# Side-chain replacements in a minibinder against a hemerythrin family protein

The target was a hemerythrin family protein from Pseudomonadota, or possibly one domain of it.

Target sequence: MLRCTIFRIMERGFANSKNDMIDLSEWKPEYSVGNTTLDNQHQKLLQLCKHVSQYQCDGTKASIETFHSILSELAFYAERHFELEEDVLRRVWYPRLQEQIQEHDAYREWLTEFLCVAMHGNIDKSTLQNYLEQWWVGHILDSDMQYSCYLKK

Starting binder sequence: MEEVLELLSMDNPRGKKARRKYFKLVIRASAEAMEELAKSGDDSDDDESKIAKIFEKARETALKELYKIVEKELKKEKKQ

All structures and effects reported here were computed, and none was measured.

## Step 1. Arginine 20 to histidine and arginine 59 to glutamine

In the starting design, the initial baseline, binder Arg20 formed a salt bridge with target Glu109. Binder Arg59 hydrogen-bonded to target His68 and lay against Met119. Swapping in histidine and glutamine was predicted to leave binding about equally strong, and the baseline stood.

His20 found no steady partner, while Gln59 gave up Met119, touched Ser69 and hydrogen-bonded to His68 and Ser72. Either the salt bridge mattered little or the changes offset each other.

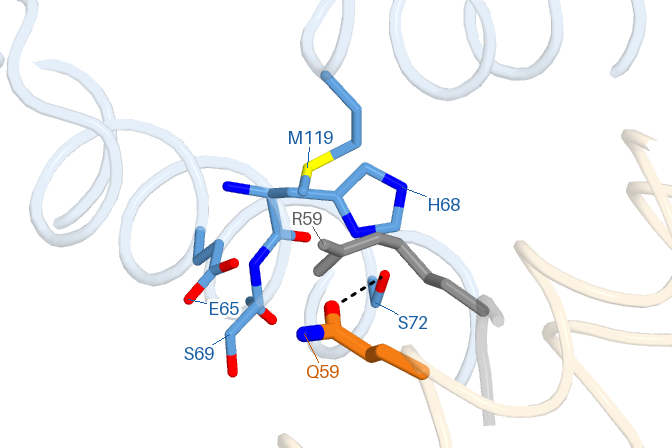
Arginine 59 to glutamine near target His68, Ser72 and Met119, with the old side chain gray, the new one orange and target residues blue. Throughout, dashed lines are the polar contacts of just the one model drawn; some don't hold up in repeat predictions, and the text doesn't count them.

## Step 2. Phenylalanine 23 to tryptophan

Phe23, on the binder's second helix, rested against target Glu79, Arg108 and Thr112. In the model, tryptophan seemed to help binding greatly, and this variant became the baseline.

Trp23 left Thr112, reached Ala75 and Leu111, and hydrogen-bonded to Glu79. The larger indole ring probably filled the site better, and its NH offered a hydrogen-bond donor that phenylalanine lacks.

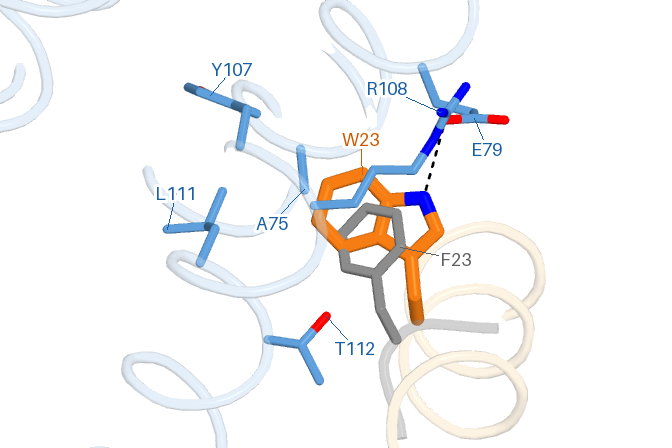
Phenylalanine 23 to tryptophan among target Ala75, Glu79, Arg108 and Leu111.

## Step 3. Tryptophan 23 to tyrosine and tyrosine 67 to lysine

Binder Trp23 occupied the site beside target Glu79, and Tyr67, on the third helix, packed against and hydrogen-bonded to target His120. Against the baseline, the variant lost heavily on predicted affinity and was discarded.

The model could not place it reliably. A smaller ring at 23, the loss of the ring at 67, or both could have been responsible.

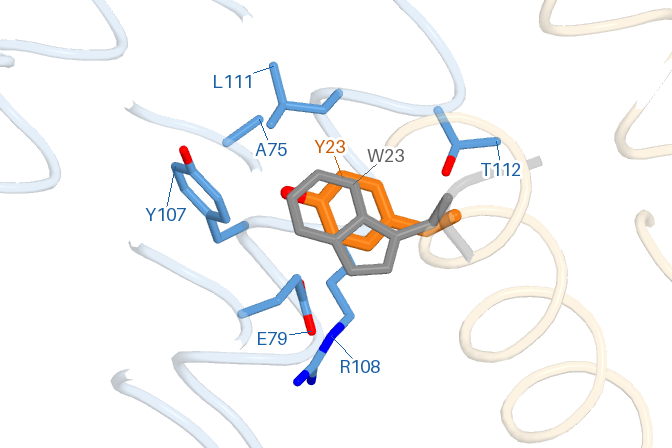
Tryptophan 23 to tyrosine beside target Glu79, Arg108 and Leu111.

## Step 4. Glutamate 48 to glutamine and phenylalanine 55 to leucine

On the binder's third helix, Glu48 had no steady target contact, while Phe55 covered target Ser69 and Ser72. With these replacements, computed binding was down, and the baseline was kept.

Gln48 also stayed free, and Leu55 reached only Ser69. Reduced coverage by the smaller side chain was a plausible cause, although it was not tested separately.

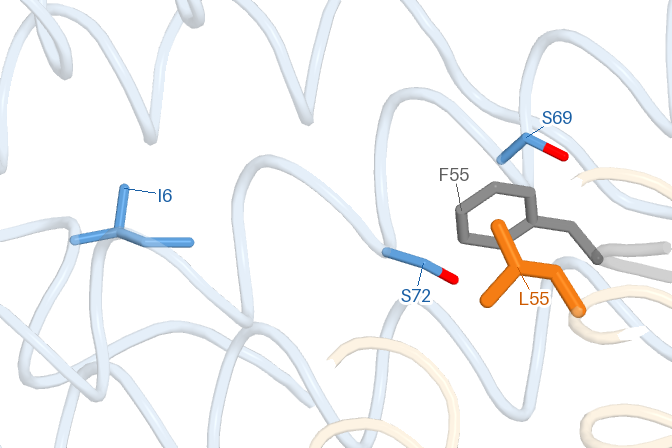
Phenylalanine 55 to leucine near target Ser69 and Ser72.

## Step 5. Glutamate 6 to arginine and glutamate 56 to serine

Glu6, on the binder's first helix, had no stable partner, whereas Glu56, on the third, sat against the like charge of target Glu65. The variant showed better predicted binding and became the baseline.

Arg6 made no lasting contact, and Ser56 only grazed Glu65. Relief of charge repulsion was the likeliest explanation, but both replacements made the binder less negative, so neither could be credited alone.

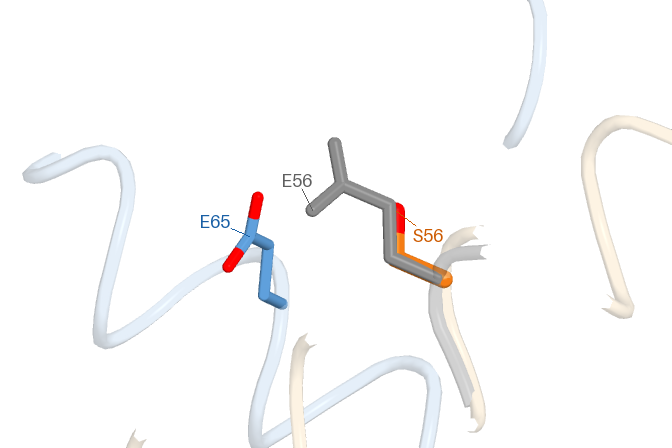
Glutamate 56 to serine beside target Glu65.

## Step 6. Serine 9 to threonine and arginine 19 to leucine

Ser9, in a binder loop, hydrogen-bonded to target Glu113. Arg19, on the second helix, touched target Thr112 and formed a salt bridge with Glu109. The pair was predicted to make a far poorer binder and was dropped.

Thr9 merely brushed Glu113 and Val117, Leu19 lay against Thr112 and Glu113, and binder Met10 slipped off target Glu109 and Trp110. This acidic patch had probably lost polar partners that it needed.

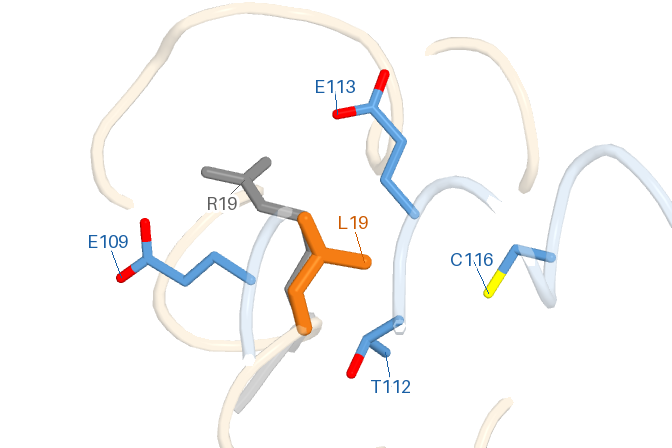
Arginine 19 to leucine near target Glu109, Thr112 and Glu113, with the old binder laid onto the new pose.

## Step 7. Leucine 8 to methionine and arginine 59 to leucine

Leu8, on the binder's first helix, touched target Cys116. Binder Arg59 now hydrogen-bonded to target Ser69 and lay against His68 and Met119. Swapping in methionine and leucine gave a stronger binder in the prediction, and both were carried forward.

Met8 kept Cys116, and Leu59 fitted among His68, Ser72 and Met119. Binder Tyr22 and Val26 also gained target Leu115, and Trp23 gained Tyr107. Closer nonpolar packing may have explained the gain, though the contributions were not separated.

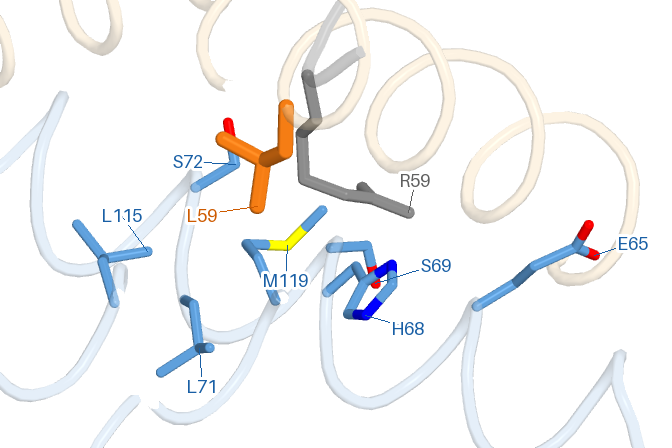
Arginine 59 to leucine among target His68, Ser72, Leu115 and Met119.

## Step 8. Leucine 59 to phenylalanine

Binder Leu59 sat among target His68, Ser72 and Met119. Phenylalanine seemed to hurt modelled binding, so leucine stayed.

Phe59 lost Met119, and the recently gained contacts of binder Tyr22 with target Leu115 and of Trp23 with Tyr107 disappeared. The rigid, bulky ring probably fitted less well and shifted the neighboring helix.

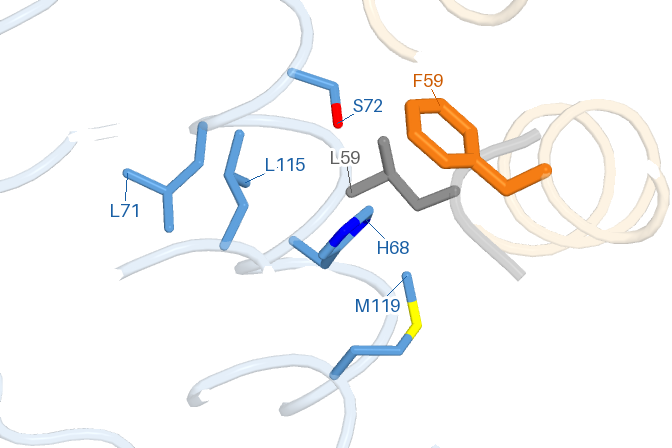
Leucine 59 to phenylalanine near target His68, Ser72 and Met119.

## Step 9. Methionine 10 to glutamine and serine 56 to leucine

Met10, in the binder loop, lay across target Glu109, Trp110 and Glu113, with a backbone hydrogen bond to the last. Binder Ser56 by now touched target Glu65 and hydrogen-bonded to His68. The variant fell far behind the baseline on predicted affinity and was rejected.

No trustworthy binding pose emerged. Glutamine may have been too polar to cover Trp110, and leucine could not reproduce the serine's hydrogen bond, but both reasons remained conjecture.

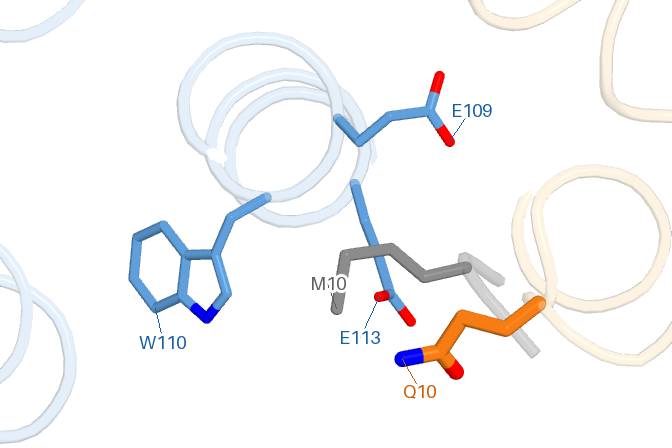
Methionine 10 to glutamine near target Glu109, Trp110 and Glu113, with the variant laid onto the baseline's pose.

## Step 10. Methionine 34 to glutamate

Met34, on the binder's second helix, rested on target Phe76 and Tyr77. With glutamate there, computed binding was roughly flat, and the baseline stood.

Glu34 kept Phe76, lost Tyr77 and approached the like charge of Glu73. That these changes cost so little suggested a peripheral position.

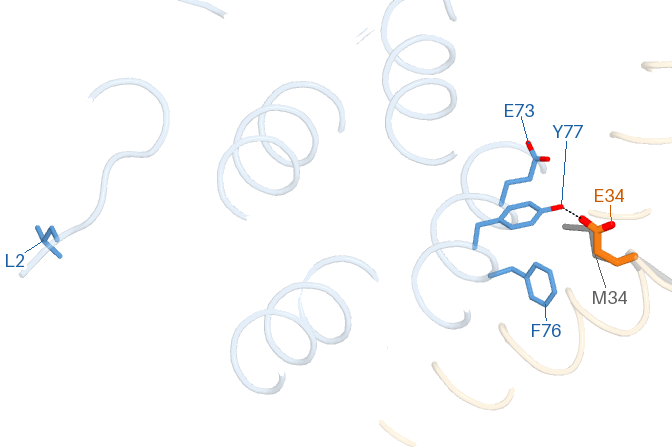
Methionine 34 to glutamate near target Glu73, Phe76 and Tyr77.

## Step 11. Isoleucine 51 to threonine

Ile51, on the binder's third helix, had no persistent contact with the target. The threonine variant showed essentially unchanged predicted binding and was not adopted.

Thr51 likewise stayed clear of the target, which probably explained why added polarity made no difference.

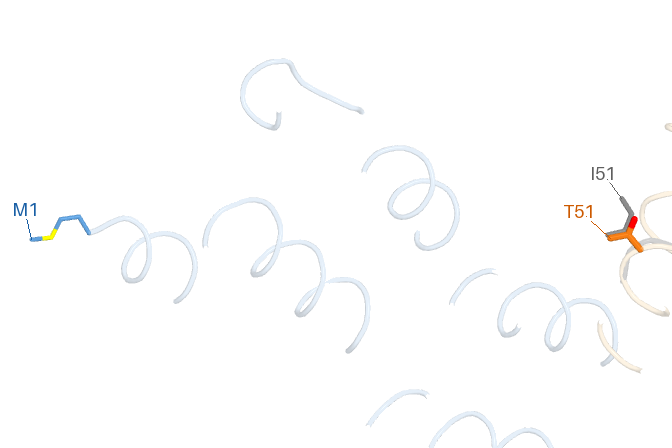
Isoleucine 51 to threonine, shown with target Met1.

## Step 12. Serine 9 to glutamine and alanine 52 to valine

Binder Ser9 hydrogen-bonded to target Glu113, and Ala52, on the third helix, touched target Glu65. Together the replacements were predicted to leave a much poorer binder than the baseline, and they were discarded.

The model gave no dependable placement. Glutamine may have been too long for the serine's bond, and branched valine may have crowded Glu65.

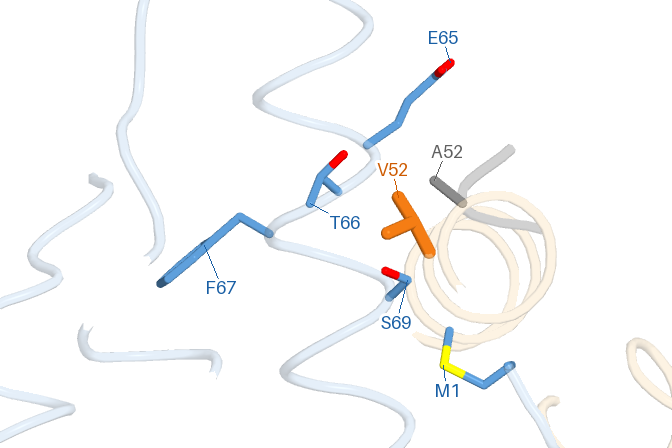
Alanine 52 to valine near target Glu65, Thr66 and Ser69, with the variant laid onto the baseline's pose.

## Step 13. Serine 9 to glutamine and tyrosine 22 to phenylalanine

Binder Ser9 again started out bonded to target Glu113, while Tyr22, on the second helix, covered target Thr112, Leu115 and Cys116. Swapping in glutamine and phenylalanine was expected to weaken binding, and the baseline held.

Phe22 lost Thr112. Gln9 touched Glu113 and Val117 without a hydrogen bond, and binder Met10 lost Glu109, Trp110 and its backbone bond. Threonine at 9 had accompanied a similar disturbance, suggesting that serine helped position the loop, although it was never replaced alone.

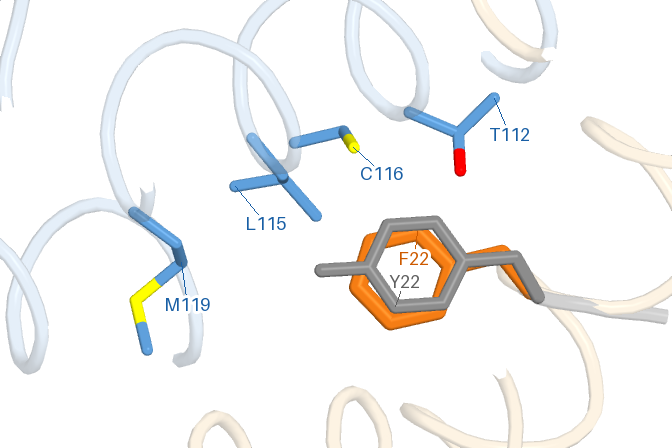
Tyrosine 22 to phenylalanine against target Thr112, Leu115 and Cys116.

## Step 14. Isoleucine 27 to valine

Ile27, on the binder's second helix, touched target Ala75, Phe76 and Glu79. Valine seemed not to matter for modelled binding, and isoleucine was retained.

The shorter Val27 lost only Phe76, a contact that therefore appeared dispensable.

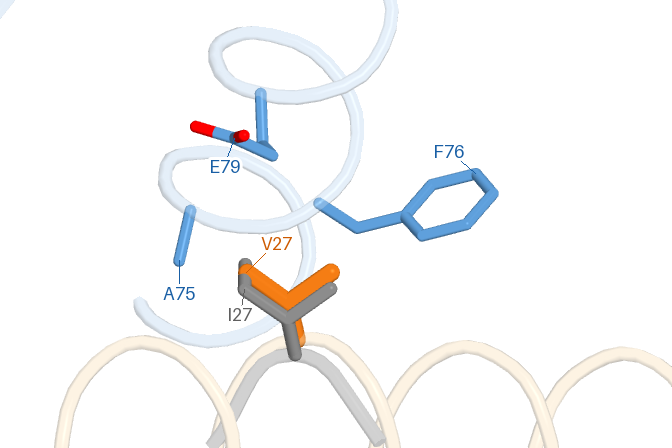
Isoleucine 27 to valine beside target Ala75, Phe76 and Glu79.

## Step 15. Tryptophan 23 to leucine

Binder Trp23 hydrogen-bonded to target Glu79 and packed among Ala75, Tyr107, Arg108 and Leu111. The leucine variant lost by a wide margin on predicted affinity and was rejected.

It could not be positioned with confidence. Taken with the phenylalanine and tyrosine designs, this implied that hydrophobicity alone was insufficient, and that the site favored the breadth of the indole, perhaps with its NH.

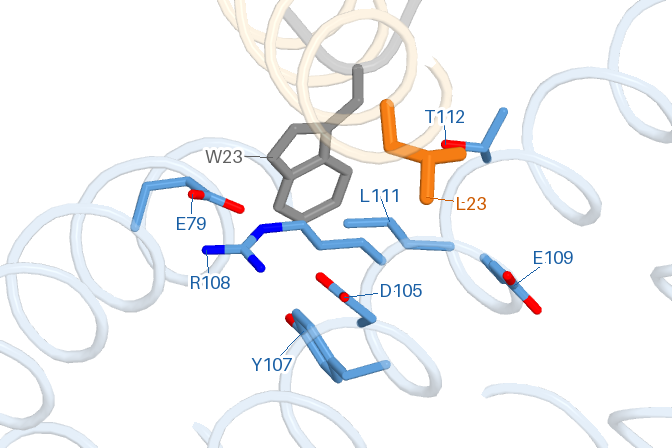
Tryptophan 23 to leucine among target Glu79, Tyr107, Arg108 and Leu111.

## Step 16. Isoleucine 27 to valine and serine 30 to glycine

Binder Ile27 touched target Ala75, Phe76 and Glu79. One helical turn along, Ser30 hydrogen-bonded to target Ser72 and met Phe76. With both shortened, computed binding was about level with the baseline, which was kept.

Val27 retained only Glu79, and Gly30 scarcely reached Ser72 or Phe76. Since valine alone had been neutral, the serine's hydrogen bond apparently added little.

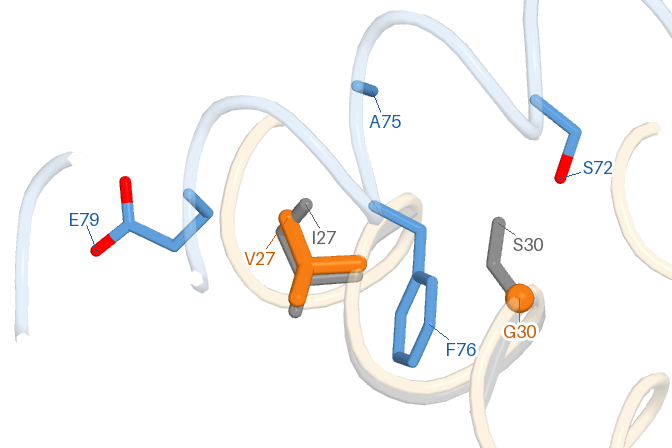
Isoleucine 27 to valine and serine 30 to glycine near target Ser72, Ala75, Phe76 and Glu79.

## Step 17. Methionine 1 to isoleucine and leucine 59 to asparagine

The binder's terminal Met1 touched target His120, and Leu59 lay among target His68, Ser72 and Met119. The variant showed much poorer predicted binding and was not retained.

Ile1 kept His120, while Asn59 kept Met119, hydrogen-bonded to Ser72 and lost His68. Arginine, glutamine, leucine and phenylalanine had all reached His68, so asparagine may have been too small and polar for the site, although Ile1 could also have contributed.

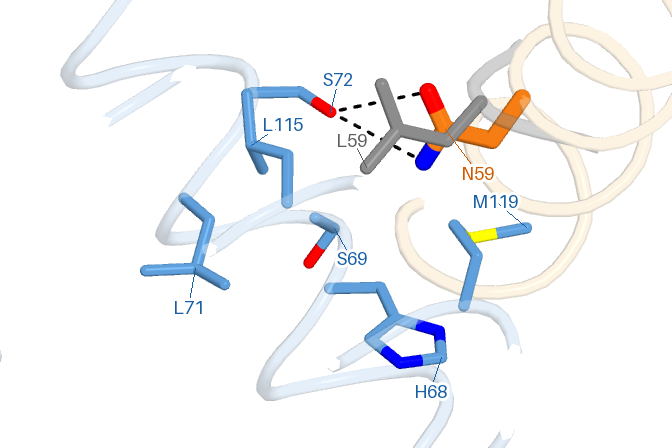
Leucine 59 to asparagine near target His68, Ser72 and Met119.

## The final design and the target's preferences

The best design came from step 7. It carried Arg6, Met8, Trp23, Ser56 and Leu59, had a confidently modelled interface, and was predicted to bind far better than the starting design.

Final binder sequence: MEEVLRLMSMDNPRGKKARRKYWKLVIRASAEAMEELAKSGDDSDDDESKIAKIFSKALETALKELYKIVEKELKKEKKQ

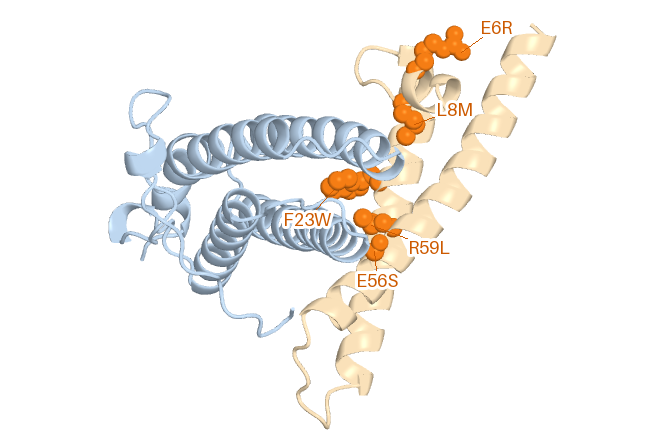
The final complex, with the target pale blue, the binder pale orange and the side chains that differ from the start as orange spheres.

The predictions most clearly favored tryptophan at binder position 23, filling the site among target Ala75, Tyr107, Arg108 and Leu111 and bonding to Glu79. At 59 they favored a medium-sized aliphatic side chain against target His68 and Met119, with leucine preferred to phenylalanine.

Paired replacements gave less certain support to a small, neutral, polar residue at 56, beside target Glu65, and to keeping binder Ser9, Met10 and Arg19 against the target's Glu109, Trp110 and Glu113. The same caution applied to keeping alanine at 52 and aromatic rings at 22, 55 and 67. Binder positions 27, 30, 34 and 51 tolerated the changes tried.

The predictions argued against a smaller side chain at 23, a bulky ring at 59 and, more tentatively, asparagine at 59, an acid facing target Glu65, or the loss of polar partners for target Glu109 and Glu113.